# Designing a minibinder for an MmcQ/YjbR family protein

The target is an MmcQ/YjbR family DNA-binding protein from the Rhizobium/Agrobacterium group.

Target sequence: MRTEDLEKWAMSLPGAVESAHFGKRDFRVGKRIFMSLPEAGRAVVKFTPDQQKLFLETEPGVCAAVPGGWGAKGWTSVYFADAEEDIIGHVMETAWRNVAPKGLLKPAHQAE

Starting binder: NEEERLREIIERLLEILEAILKRRMEKGERDKESLAEFFEELMFLRDEMEEAAENDDGDYEEVFEEVLEFYEEVMSQ

All structures and outcomes below are model predictions, untested by experiment.

## 1. E41Q

The template, meaning the best design so far, is initially the starting binder. Its helix 2 residue E41 rests against target W70 and hydrogen-bonds to it. Will E41Q let the binder engage the target more strongly?

No, predicted binding is about as strong, and the template stays. Q41 only grazes W70, suggesting that this hydrogen bond contributes little.

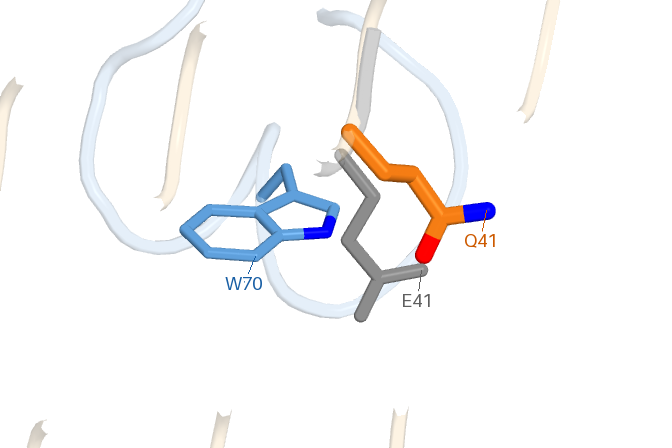
E41Q beside target W70, with the old side chain gray, the new one orange and the target blue. Each close-up shows one of several predicted models, with close polar atoms joined by dashes; the discussion ignores those that don't recur across predictions.

## 2. E18K/D47S/D57N

Binder E18 touches target F22, while D47 forms salt bridges with target R32 and K46 and contacts W75. Loop residue D57 has no lasting contact. Would adopting E18K/D47S/D57N improve our hit?

No, it is a large predicted setback, with no reliable placement on the target. Serine cannot replace D47's charge, a plausible cause, although the substitutions are not separated.

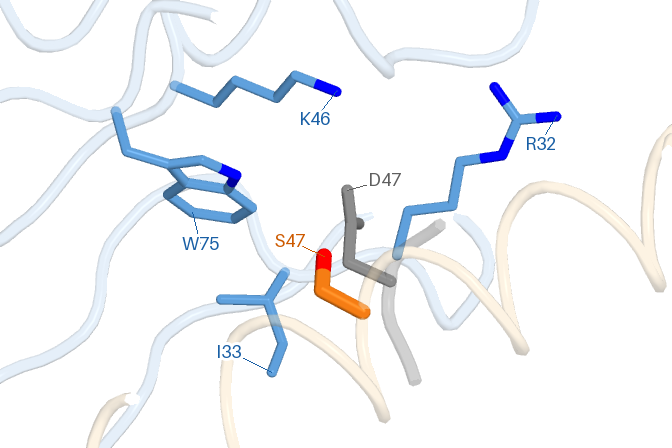
D47S with target R32, I33, K46 and W75.

## 3. F44Q

Binder F44 nestles among target V44, V66, W70 and W75. How would you describe the impact of F44Q on binding?

Negative, most likely, and the binding mode becomes uncertain. Polar glutamine is probably a poor replacement for an aromatic ring in this hydrophobic pocket.

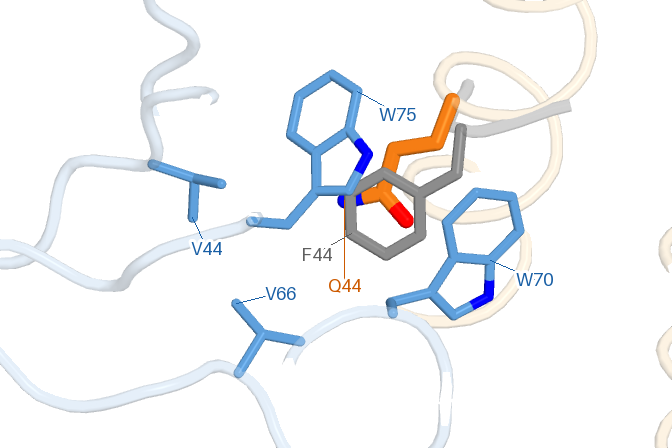
F44Q among target V44, V66, W70 and W75.

## 4. E62K

On helix 3, binder E62 only brushes target K73. If the binder carried E62K, would binding get stronger?

No, predicted binding stays about the same. K62 makes no persistent contact, so it can probably keep its positive charge clear of the target's lysine.

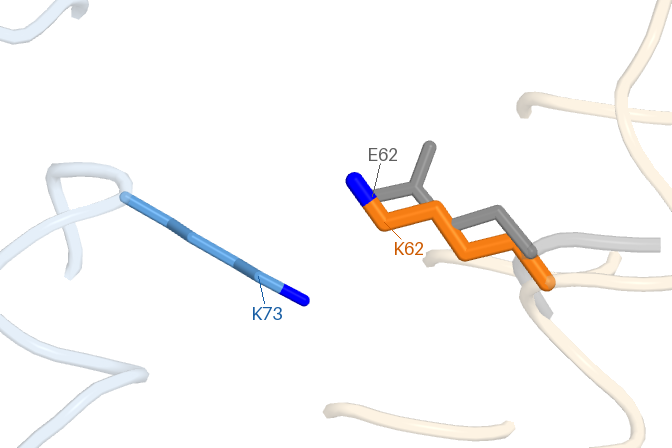
E62K near target K73.

## 5. I9E

Binder I9, on helix 1, has no regular contact with the target. Could you say whether I9E is favourable?

It is neutral in the prediction. E9 also stays off the interface, which likely explains why the added charge goes unnoticed.

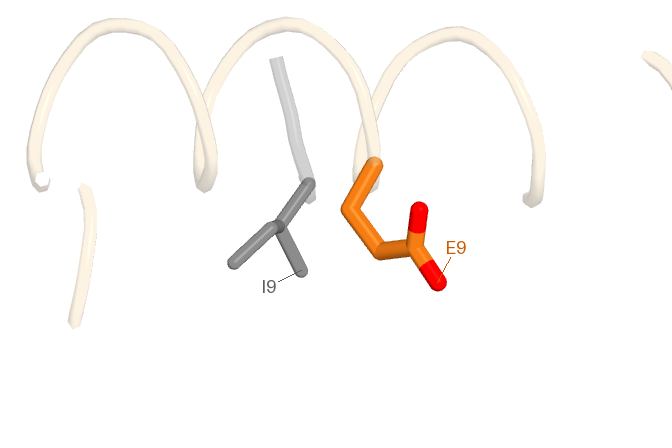
I9E, with no target residue near enough to draw.

## 6. E18V

Binder E18, also on helix 1, lies against target F22. Should we keep or toss E18V?

Either would do, as predicted binding is unaffected, and the template stays. Valine preserves the F22 contact, so a negative charge seems unnecessary here.

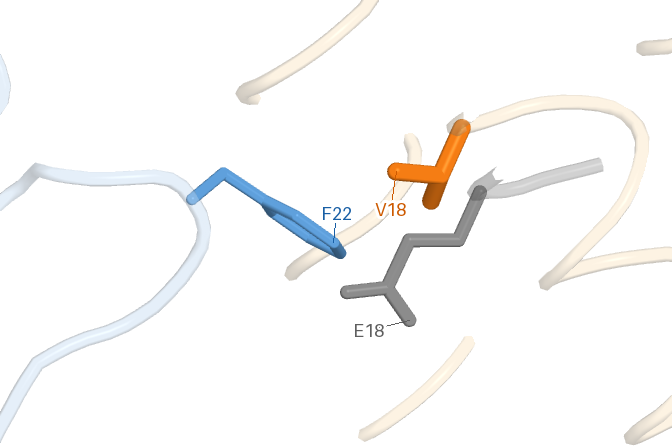
E18V beside target F22.

## 7. K22N/F39Y/D47M

Binder K22 and F39 both touch target F22, and D47 pairs with target R32 and K46 beside W75. Will K22N/F39Y/D47M tighten the binder's grip?

No, predicted binding is much weaker, and the complex cannot be modelled with confidence. Removing D47's charge again accompanies a large loss, but the changes around target F22 may share the blame.

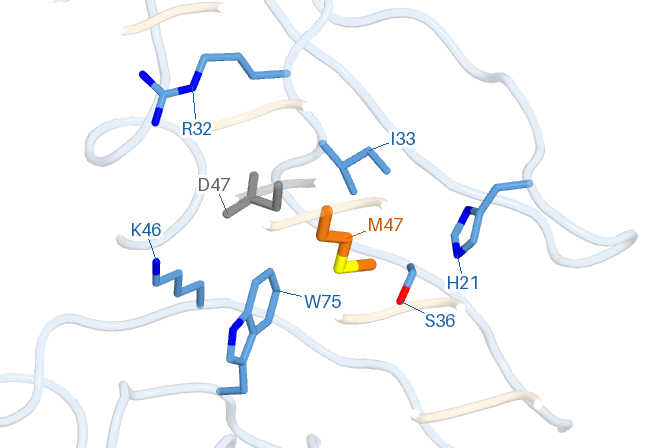
D47M with target H21, R32, I33, S36, K46 and W75.

## 8. F39L/E41R/E48V

Binder F39 contacts target F22. E41 and E48 both lean on target W70, with E41 hydrogen-bonding to it and E48 forming a salt bridge to target K73. Would F39L/E41R/E48V improve on the template?

No, the model indicates a major setback and finds no dependable arrangement. Losing two acids and adding an arginine probably suits the area around target K73 poorly, though no single cause is isolated.

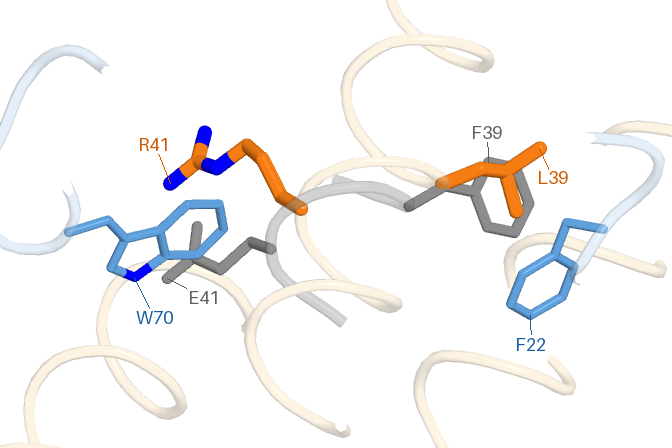
E41R and F39L with target F22 and W70.

## 9. E41D/E48Q/E66K

Binder E41 and E48 contact target W70, while E48 and E66 form salt bridges with target K73. What impact would E41D/E48Q/E66K have?

The predicted impact is negative. D41 and Q48 hardly reach W70, Q48 only skims target K73, and K66 puts a positive charge beside that lysine. Trading attraction for repulsion likely contributes.

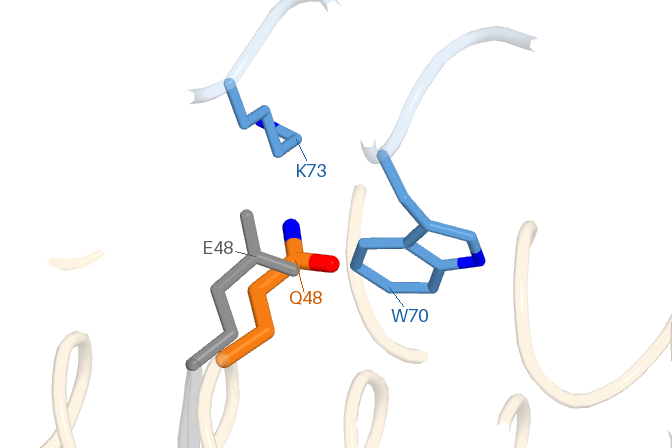
E48Q with target W70 and K73.

## 10. L42Y/F44V/E48W

Binder L42 touches target F22, F44 occupies the pocket lined by target W70 and W75, and E48 meets target W70 and K73. Would binding strengthen with L42Y/F44V/E48W?

No, it is predicted to weaken sharply, leaving no trustworthy pose. Valine may underfill the pocket, and tryptophan cannot form E48's salt bridge. The tyrosine's own effect is unknown.

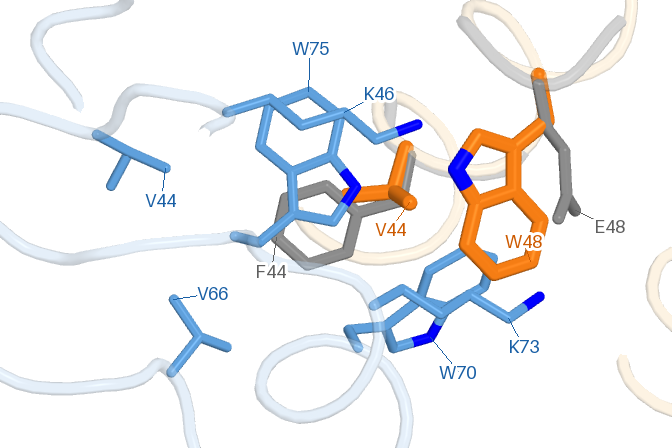
F44V and E48W, laid onto the template's pose, with target V44, K46, V66, W70, K73 and W75.

## 11. L42H

Binder L42, on helix 2, rests on target F22. Is L42H a favourable change?

Yes, the prediction is favourable, and this variant becomes the template. H42 retains the F22 contact while touching and hydrogen-bonding to target H21, and binder L21 now reaches F22 too. Histidine's compact, polar ring seems to suit both neighbours.

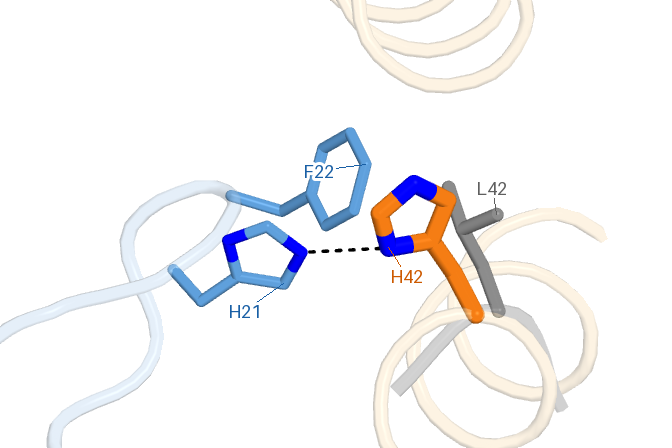
L42H with target H21 and F22.

## 12. E41Q/R46K/E66D

Binder E41 hydrogen-bonds to target W70, R46 has no consistent partner, and E66 pairs with target K73. Is E41Q/R46K/E66D one to keep or toss?

It makes little predicted difference, so the L42H template stays. Q41 keeps the hydrogen bond this time, and binder K46 grazes target H21. D66 holds the salt bridge to target K73, joined by binder E62. These conservative substitutions appear to preserve the useful chemistry.

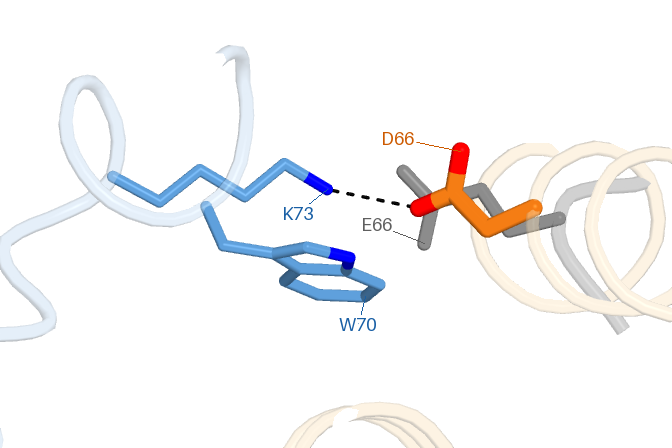
E66D with target W70 and K73.

## 13. R7I/F44E/E54R

Binder R7 lies near the similarly charged target K31, F44 fills the hydrophobic pocket, and E54 forms a salt bridge with target R32. Will R7I/F44E/E54R make the binder engage more strongly?

No, far less strongly by prediction, and its position is unresolved. An acid in the pocket and an arginine facing R32 probably outweigh any repulsion relieved at position 7.

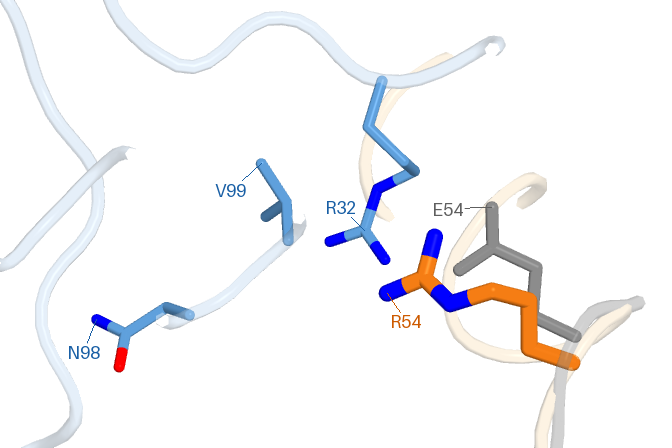
E54R, laid onto the template's pose, with target R32, N98 and V99.

## 14. K22M/A36D/F39Q

Binder K22 and F39 flank target F22, while A36 makes no sustained contact. Would swapping the template for K22M/A36D/F39Q improve our hit?

Yes, it is a predicted improvement and becomes the template. M22 and Q39 maintain contact with F22, and target K24 gains a salt bridge from D36 and a hydrogen bond from Q39. Engaging this lysine plausibly helps, but the credit belongs to the set.

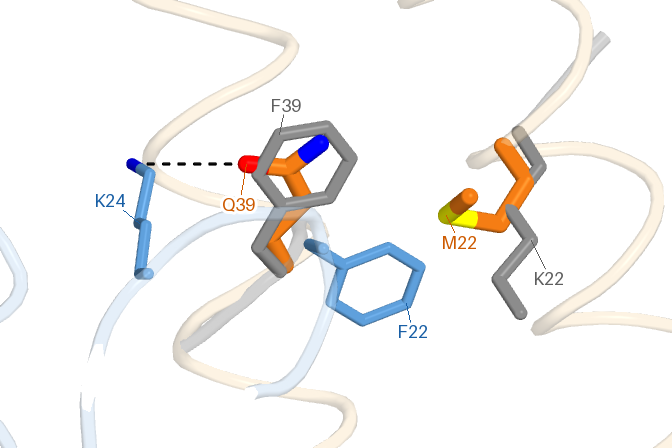
F39Q and K22M with target F22 and K24.

## 15. E18K/L45V/E62D

Binder E18 touches target F22, L45 touches target W70, and E62 now pairs with target K73. How would E18K/L45V/E62D affect binding?

The effect is most likely strongly negative. Each new residue keeps its predecessor's contact, and binder E40, M43 and R46 gain contacts with target P38, W75 and H21, respectively. However, binder L21, M22 and M25 all lose target F22, which may explain the drop. E18K appears in both this variant and variant 2, but is never tested alone.

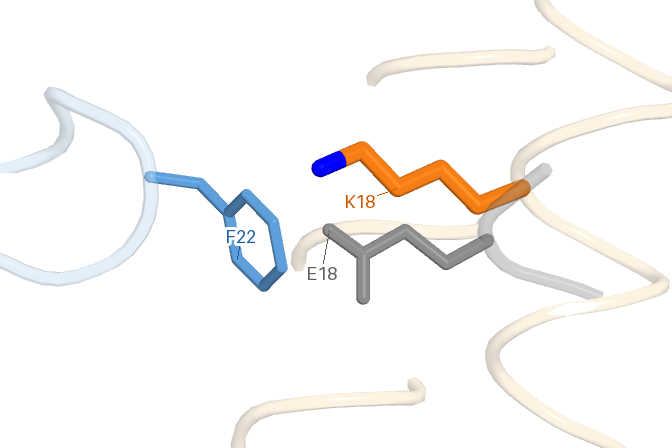
E18K beside target F22, with the old binder laid onto the new pose.

## 16. E48D/E50I/E73K

Binder E48 meets target W70 and K73, E50 lies against target K31, and binder E73 has no stable contact. If the binder carried E48D/E50I/E73K, would it bind more strongly?

Yes, predicted binding strengthens, making this the template. D48 preserves both interactions, I50 touches target K31 and R32, and the binder's new K73 stays off the interface. Binder E51 gains a salt bridge to R32, while E54 loses its packing there. Binder R46 hydrogen-bonds to K31's backbone, though it also approaches positively charged target R28. Isoleucine may suit the hydrocarbon stems of K31 and R32, but its contribution is not isolated.

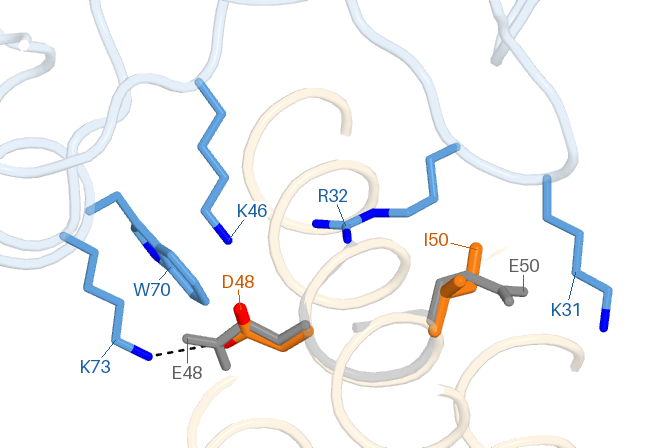
E48D and E50I with target K31, R32, K46, W70 and K73.

## 17. L13Y/E41Q/D47S

Binder L13 makes no lasting target contact, E41 hydrogen-bonds to target W70, and D47 bridges target R32 and K46 beside W75. Could you say whether L13Y/E41Q/D47S is favourable?

It is predicted to be unfavourable, so the template stays. Y13 remains off the interface, Q41 only brushes W70, and S47 keeps W75 but loses both salt bridges. Binder H42 also loses its packing against target H21, R46 its backbone hydrogen bond, and D48 its W70 contact. Since E41Q alone was neutral, D47S is the leading suspect.

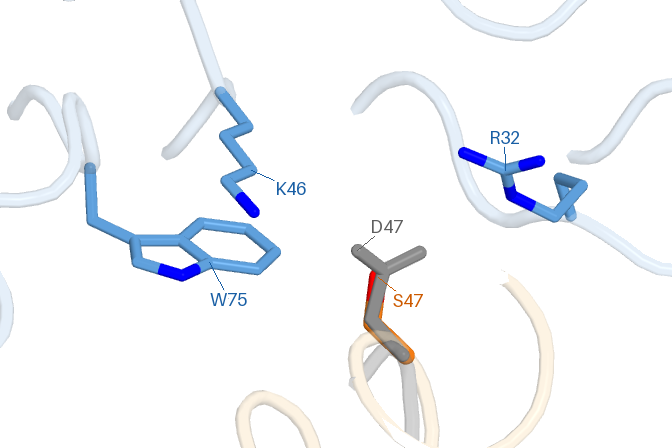
D47S with target R32, K46 and W75.

## What this target wants

Variant 16 is the best design, carrying K22M/A36D/F39Q/L42H/E48D/E50I/E73K. It is predicted to bind far better than the starting binder, with a confidently modelled interface.

Final binder: NEEERLREIIERLLEILEAILMRRMEKGERDKESLDEFQEEHMFLRDDMIEAAENDDGDYEEVFEEVLEFYEKVMSQ

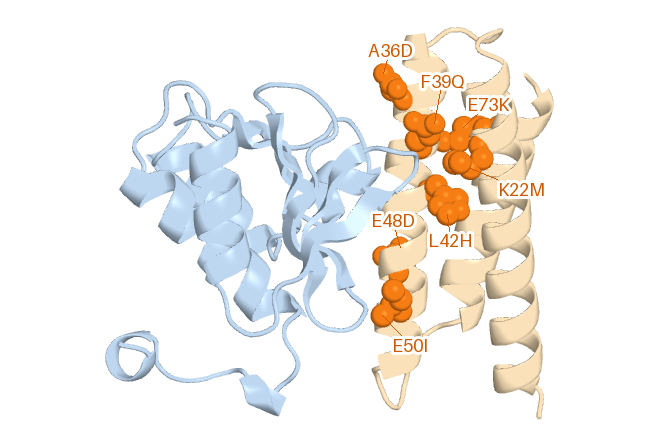
The final complex, with the target pale blue, the binder pale orange and side chains that differ from the start as orange spheres.

The predictions favour an interface carried mainly by helix 2, with binder F44 filling the pocket of target V44, V66, W70 and W75. Nonpolar side chains support it: binder M43 against target I33 and S36, L45 against W70, and L21, M22 and M25 around F22. Histidine at binder position 42, the only gain traced to a single substitution, links target H21 and F22.

Around this core, the models favour acids facing the target's basic residues. Binder D47 and E51 meet target R32 and K46, E54 meets R32, D48 and E66 meet K73, D36 meets K24, and E40 meets R42. Binder Q39 adds a hydrogen bond to target K24, and I50 covers target K31 and R32.

The predictions argue against small or polar replacements for binder F44. Less directly, because the evidence comes from combined substitutions, they disfavour removing the acid at 47 or 48, placing positive charges at 54 or 66, and pulling helix 1 away from target F22.